Q: Which surface of the target, an acyl carrier protein from Bacteroidota, does this nanobody cover?

The target is: MENFKKTFDKLLIDTLGISQEDIKFDVHFTNDLGADSLDLVELTIEFEKVFKITIPDKDVEQLQTIGDVESYLKKQVELCLKY

The starting nanobody is: QVQLQESGGGLVQAGGSLRLSCAASGSISDIYATGWYRQAPGKEREFVAAILPSGIIAYADSVKGRFTISRDNAKNTVYLQMNSLKPEDTAVYYCAVIDRRNREIKYWGQGTQVTVSS

Computed backbone of the complex, before any changes:
Amino acid sequence: MENFKKTFDKLLIDTLGISQEDIKFDVHFTNDLGADSLDLVELTIEFEKVFKITIPDKDVEQLQTIGDVESYLKKQVELCLKY
Amino acid sequence: QVQLQESGGGLVQAGGSLRLSCAASGSISDIYATGWYRQAPGKEREFVAAILPSGIIAYADSVKGRFTISRDNAKNTVYLQMNSLKPEDTAVYYCAVIDRRNREIKYWGQGTQVTVSS
């Protein structure tokens, strides 16, 4: 999926104020990046806006690492396009 | 309401190239993605390639590295460059727009025939 990683990483950098080297698959938003509840709400809103999706609250609860969100978003785009 | 017109289909020998165009007209402000789908005789319609307004691009595995999707926003036109064509690429190719508010809704063009001879 072309341009996905670029778009995804830019959104994290812009929303959380982190650097490119902080972006790793197993990095935890709260435990590793110190994101609070407001940061997580803002991040969710930005992902929904940029990727044109709705993320149910039950799914948000399971998205604890950068890798969790990346895999989730890729799957949502693929499901919309391919199925 | 969106109207889509495909062009550029035809007959080509294996290994050849074709470029498909999809011109969109009408109201297109609520688009999630624009893409190409194809249907071979006796088969279900399958995904080929799509481009999102954000610039994200997806391809079916069967066409990766051979097909390139692109968009010209000034002309409201999406292109599919098809290289290294194979007989199994023979199909009617449809342009589609996916509605942003309900991504299960697709608006379809009439299709253009692509035939690849061996």
């Amino acid at each position: 999926m072309e341009n996905f990683k670029k778009t995804f990483d830019k959104l994290l950098i812009d929303t959380l104020g982190i650097s490119q080297e902080d972006i790793k698959f197993d990095v935890h938003f709260t435990n590793d990046l110190g994101a609070d509840s407001l940061d997580l709400v803002e991040l969710t809103i930005e992902f929904e806006k940029v990727f044109k999706i709705t993320i149910p609250d039950k799914d948000v609860e399971q998205l604890q690492t950068i890798g969790d969100v990346e895999s989730y978003l890729k799957k949502q785009v693929e499901l919309c396009l391919k199925y | 309401q969106v109207q889509l017109q495909e062009s550029g289909g035809g007959l080509v020998q294996a290994g050849g190239s074709l470029r498909l165009s999809c011109a969109a007209s009408g109201s297109i402000s609520d688009i999630y993605a624009t893409g190409w789908y194809r249907q071979a005789p006796g088969k279900e319609r399958e995904f080929v390639a799509a481009i999102l307004p954000s610039g994200i691009i997806a391809y079916a595995d069967s066409v990766k590295g051979r097909f390139t999707i692109s968009r010209d926003n000034a002309k409201n036109t999406v292109y599919l460059q098809m290289n290294s064509l194979k007989p199994e690429d023979t199909a009617v190719y449809y342009c589609a727009v996916i509605d942003r508010r309900n991504r299960e809704i697709k608006y379809w063009g009439q299709g253009t025939q692509v035939t690849v001879s061996s």

A: It covers a largely hydrophobic helical patch, including target F4, F51 and L81, bordered by both chain ends and the loop carrying target K52. Nanobody numbering is sequential. Structures and binding effects here, however plausible, are computed rather than measured.

Q: What's the binding outcome of K106W?

A: A predicted improvement. In CDR3, K106 only grazes target C80, whereas tryptophan lies against target K82 and Y83. Its broad ring probably suits that aromatic chain end better than a flexible, charged lysine. This variant becomes the incumbent, the design to beat.

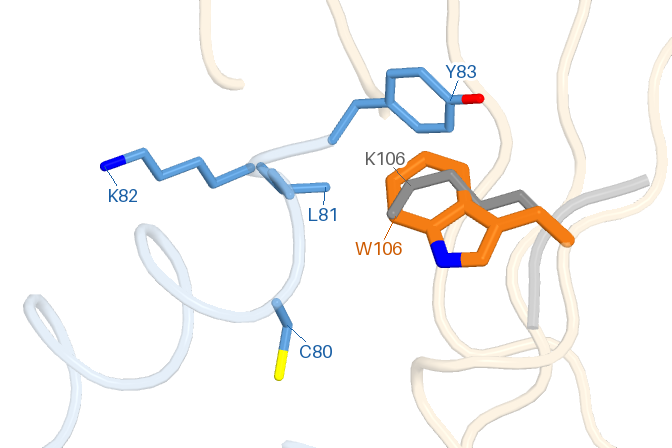
K106W beside target C80, L81, K82 and Y83, with the old side chain gray, the new orange and the target blue. Dashes in these pictures mark polar contacts in a single prediction; the discussion ignores those that don't recur across predictions.

Q: Does I56H hurt binding?

A: Yes, predicted binding falls sharply. I56 in CDR2 nestles among target M1, F4, T7 and F51, and with histidine no reliable pose emerges. A polar ring likely fits this greasy site poorly.

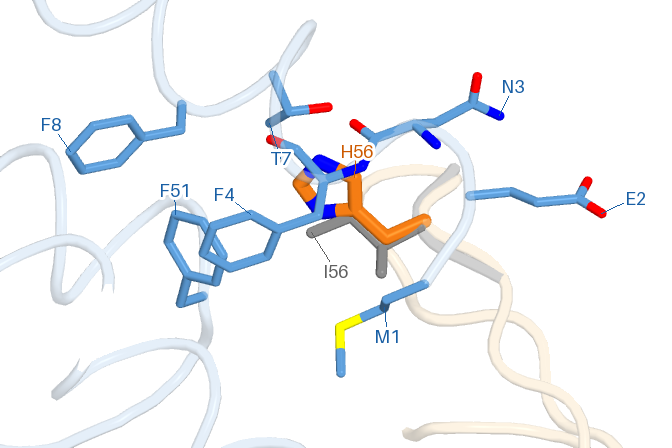
I56H, overlaid on the earlier pose, near target M1, F4, T7 and F51.

Q: True or false: I56L with Y59I makes a weaker binder.

A: True, much weaker in the prediction, with no dependable pose. Leucine branches differently and may fit poorly against target F4 and F51. But CDR2's Y59, which brushes target E2, changes too, so the blame can't be assigned.

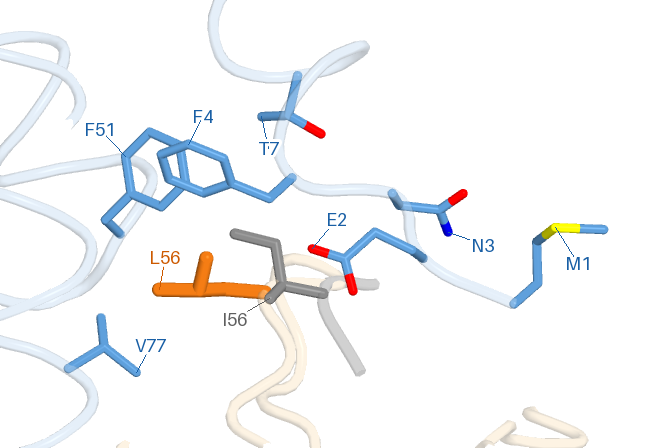
I56L near target M1, F4, T7 and F51.

Q: Would S54P disrupt binding?

A: No, it enhances modelled binding. This CDR2 serine hardly reaches target T7 and V50, while proline rests on both, adding nonpolar surface and perhaps stiffening the loop. Target L81 gains contact with binder L52 and loses it with binder I98. The incumbent now carries K106W and S54P.

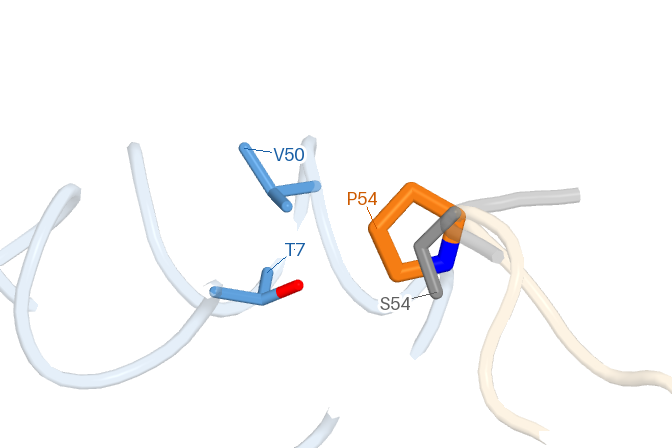
S54P beside target T7 and V50.

Q: Is L52K with I56L better than, worse than or the same as the incumbent?

A: Far worse, by prediction. Binder L52 in CDR2 covers target V77 and L81, and I56 covers target M1, F4 and F51; the variant finds no convincing pose. Burying a lysine could be costly, though I56L is also suspect, having now appeared in two failed pairs.

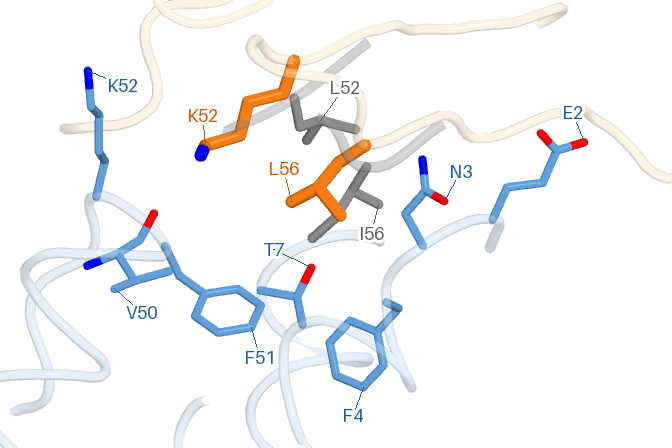
L52K and I56L, overlaid on the earlier pose, near target F4, V50 and F51.

Q: What does A58V do to binding?

A: It reduces predicted binding. Alanine at this CDR2 position skims target M1 and L81, and valine presses on both. The closer contact doesn't explain the loss, although crowding is possible.

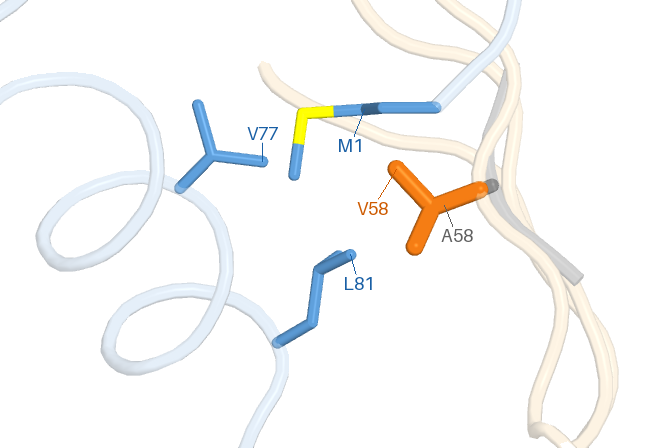
A58V near target M1, V77 and L81.

Q: Does R100V hurt?

A: Yes, the predicted loss is large. R100 in CDR3 lies against target K52 despite their like charges. Valine touches target C80 instead, and the pose shifts: binder R103 gains a hydrogen bond to target Q76, but binder Y32 leaves target K52, and framework Y37 and R45 leave target Y83. Arginine's support of the original pose may outweigh any repulsion.

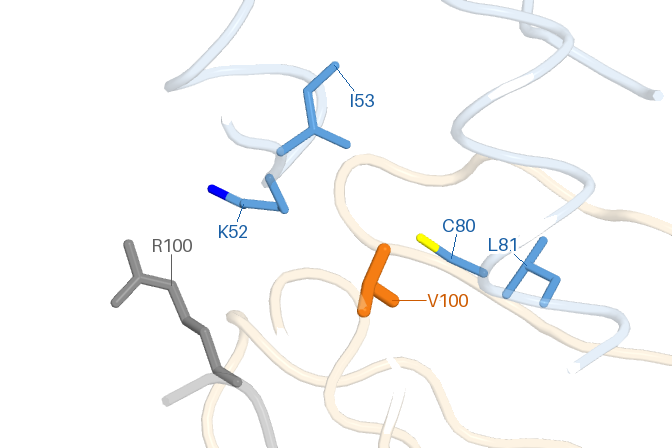
R100V near target K52, I53 and C80, with the old binder overlaid on the new pose.

Q: True or false: I56V weakens binding.

A: False; computed binding barely shifts. The shorter valine keeps target M1 and F4 but gives up F51, which binder P54 and Y32 now engage, perhaps compensating. Binder Y37 and R45 lose target Y83. The incumbent keeps I56.

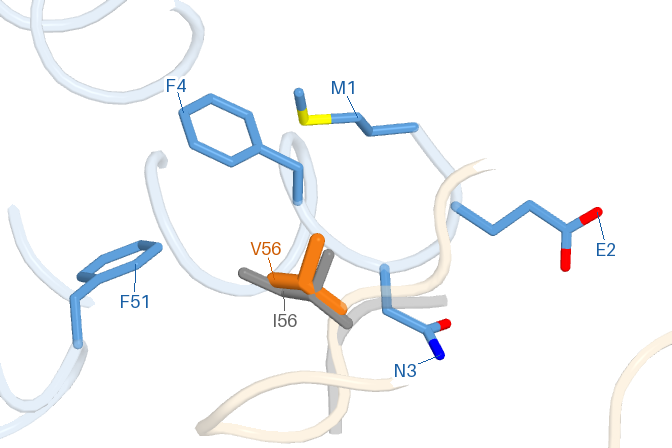
I56V near target M1, F4 and F51.

Q: Would R100W with R103I disrupt binding?

A: Yes, severely, according to the prediction. Tryptophan hydrogen-bonds to target F51's backbone and spreads over target I53, Q76, V77 and C80. Isoleucine, also in CDR3, trades R103's hydrogen bond to target K52's backbone for contact with target L79. Binder Y32 loses target K52, and binder A50 and W106 lose target L81. The new contacts may come at the expense of more useful ones.

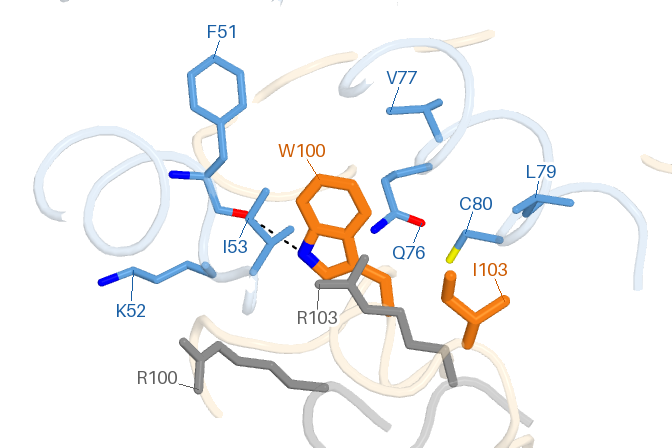
R100W and R103I near target F51, K52, L79 and C80, with the old binder overlaid on the new pose.

Q: How does I56V with I57L compare with the incumbent?

A: About the same predicted binding, so neither edit is kept. Valine again loses target F51. Next door, leucine preserves I57's packing and backbone-to-backbone hydrogen bond with target E2, a bond that needs no particular side chain.

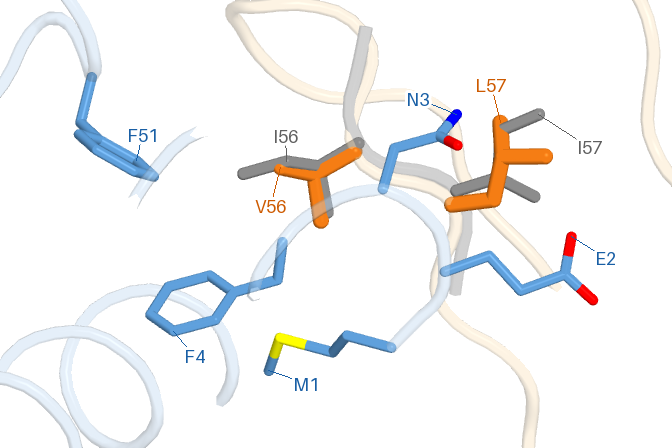
I56V and I57L near target M1, E2, F4 and F51.

Q: What's the outcome of Y32M with G55I?

A: A large predicted reduction, with no trustworthy pose. Y32 in CDR1 lies on target K52 and C80, and the backbone of G55 in CDR2 hydrogen-bonds to target N3. Losing the aromatic ring or forcing a branched side chain into the loop could each be responsible.

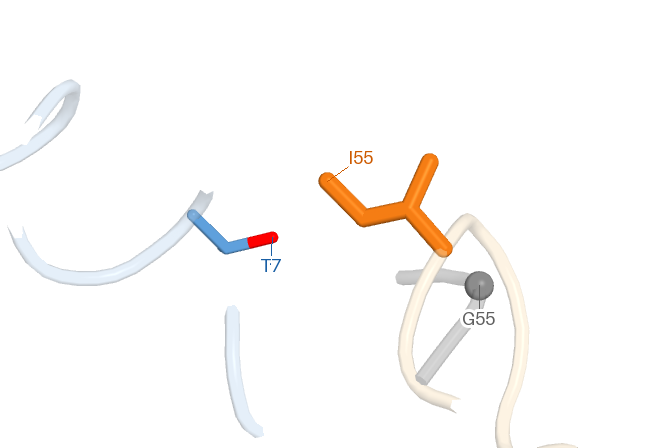
G55I beside target T7.

Q: Does P53A with Y59H hurt?

A: Yes, modelled binding declines. Alanine keeps this CDR2 proline's contact with target K52, while histidine loses Y59's faint touch on target E2. Binder D30 gains a salt bridge to target K52, but binder R103 loses its hydrogen bond there. A looser loop may contribute, though neither edit is isolated.

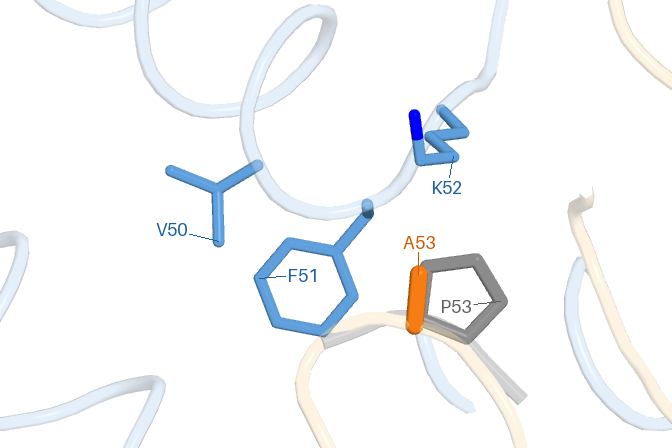
P53A near target V50, F51 and K52.

Q: True or false: R103Q makes a weaker binder.

A: False; predicted binding is essentially unchanged. Glutamine makes no lasting target contact, giving up arginine's hydrogen bond to target K52 and its packing on target C80. Those contacts seem dispensable, but the incumbent retains R103.

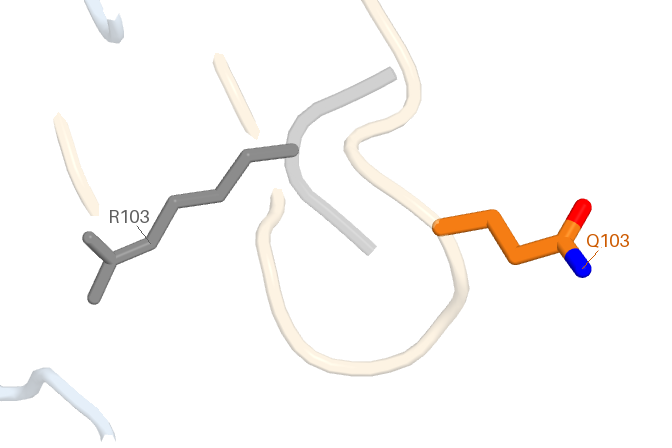
R103Q, with the old binder overlaid on the new pose and no target residue near enough to draw.

Q: Would P54L disrupt binding?

A: Yes, it is predicted to weaken it. Leucine touches target T7 and V50 just as proline does, suggesting that proline's compactness or rigidity matters beyond its greasiness. Binder D30 gains a salt bridge to target K52, while binder R103 loses its bond there and W106 leaves target L81.

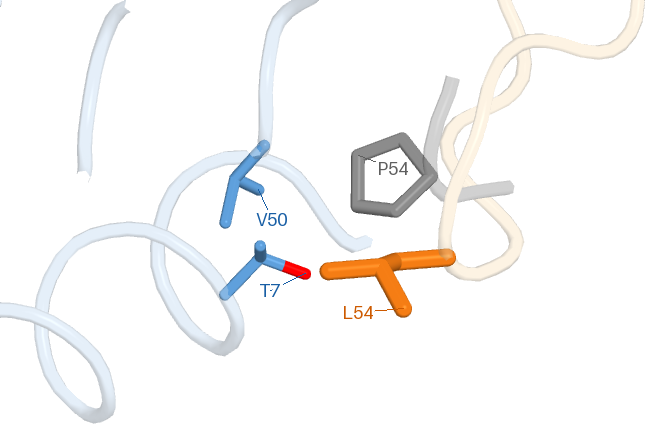
P54L beside target T7 and V50.

Q: Is A58L better, worse or the same?

A: Much worse in the prediction. Leucine presses on target M1 and L81, which alanine only skims, and reaches target E78. With valine worse and leucine worse still, space here looks limited.

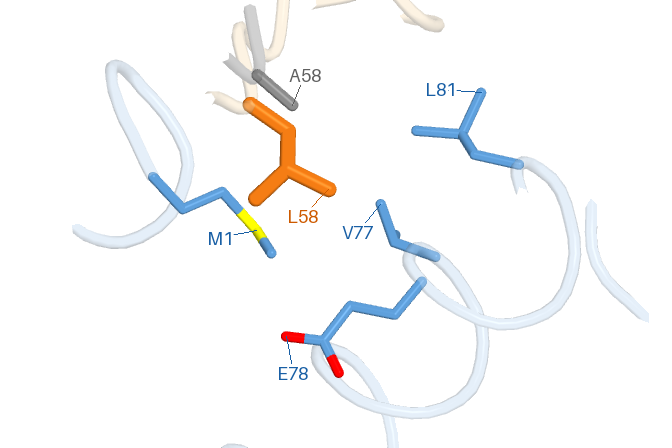
A58L near target M1, E78 and L81.

Q: What happens with L52F and R100L together?

A: A steep drop in predicted binding. Phenylalanine keeps binder L52's contacts with target V77 and L81, and the new leucine touches target K52 and C80. Yet the pose moves, and despite new CDR3 hydrogen bonds, binder Y32, R45 and A50 lose target K52, Y83 and L81 respectively. This resembles R100V, though the bulkier phenylalanine may share the blame.

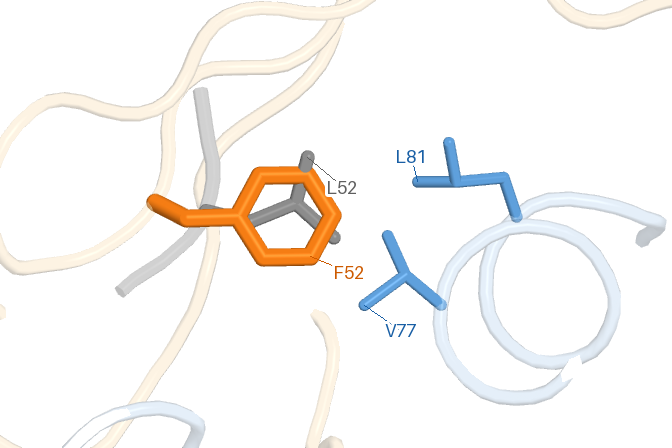
L52F beside target V77 and L81.

Q: Does G55D with A58V hurt?

A: No, the pair helps predicted binding. Aspartate keeps glycine's backbone hydrogen bond to target N3 and also packs against that polar residue. Valine again presses on target M1 and L81. Binder Y32 gains a hydrogen bond to target F51's backbone, and binder I98 meets target C80. Since A58V alone is unfavorable, G55D probably drives the gain, although the two may cooperate. Both join the incumbent.

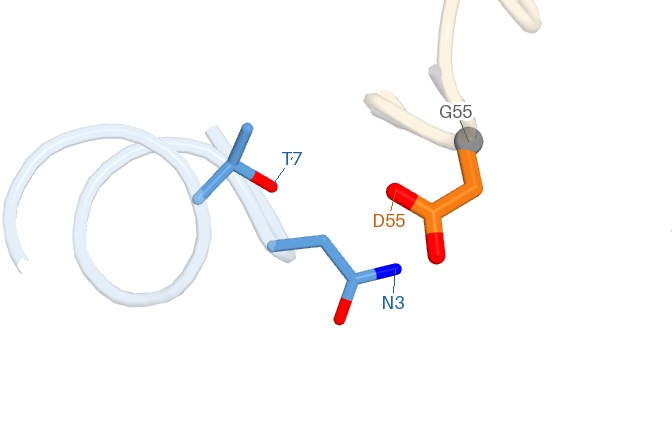
G55D near target N3 and T7.

Q: Which design is best overall?

A: The one carrying S54P, G55D, A58V and K106W, predicted to bind far better than the start, with a confidently modelled interface.

Its sequence is: QVQLQESGGGLVQAGGSLRLSCAASGSISDIYATGWYRQAPGKEREFVAAILPPDIIVYADSVKGRFTISRDNAKNTVYLQMNSLKPEDTAVYYCAVIDRRNREIWYWGQGTQVTVSS

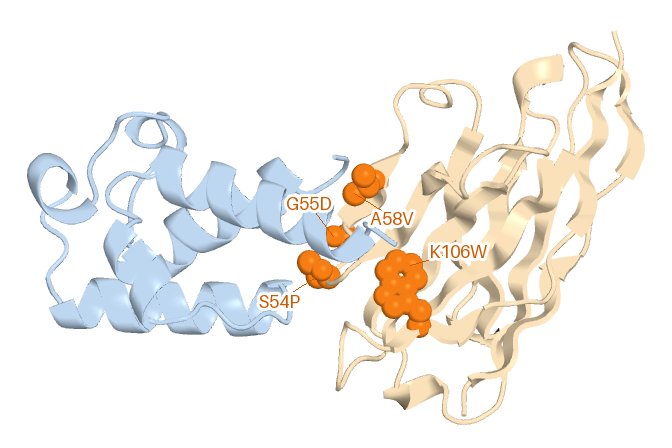
The final complex, with the target pale blue, the binder pale orange and the changed side chains as orange spheres.

Q: What does this target want from a binder?

A: The predictions favor a snug, mostly nonpolar CDR2: isoleucine or valine at binder position 56 by target F4, proline at 54 against target T7 and V50, and backbone hydrogen bonds from 55 and 57 to target N3 and E2. Aspartate suits 55, at least alongside V58. Tryptophan at 106 covers the target's C-terminus, while binder L52, Y37, F47 and A50 surround target L81.

They also favor keeping R100, despite its charge, and binder Y32, L52 and P53, though those three are changed only in pairs. Positions 57 and 103 tolerate the substitutions tried. They disfavor histidine and possibly leucine at 56, leucine at 54 or 58, valine at 58 without D55, and hydrophobic replacements for R100, even ones that add contacts.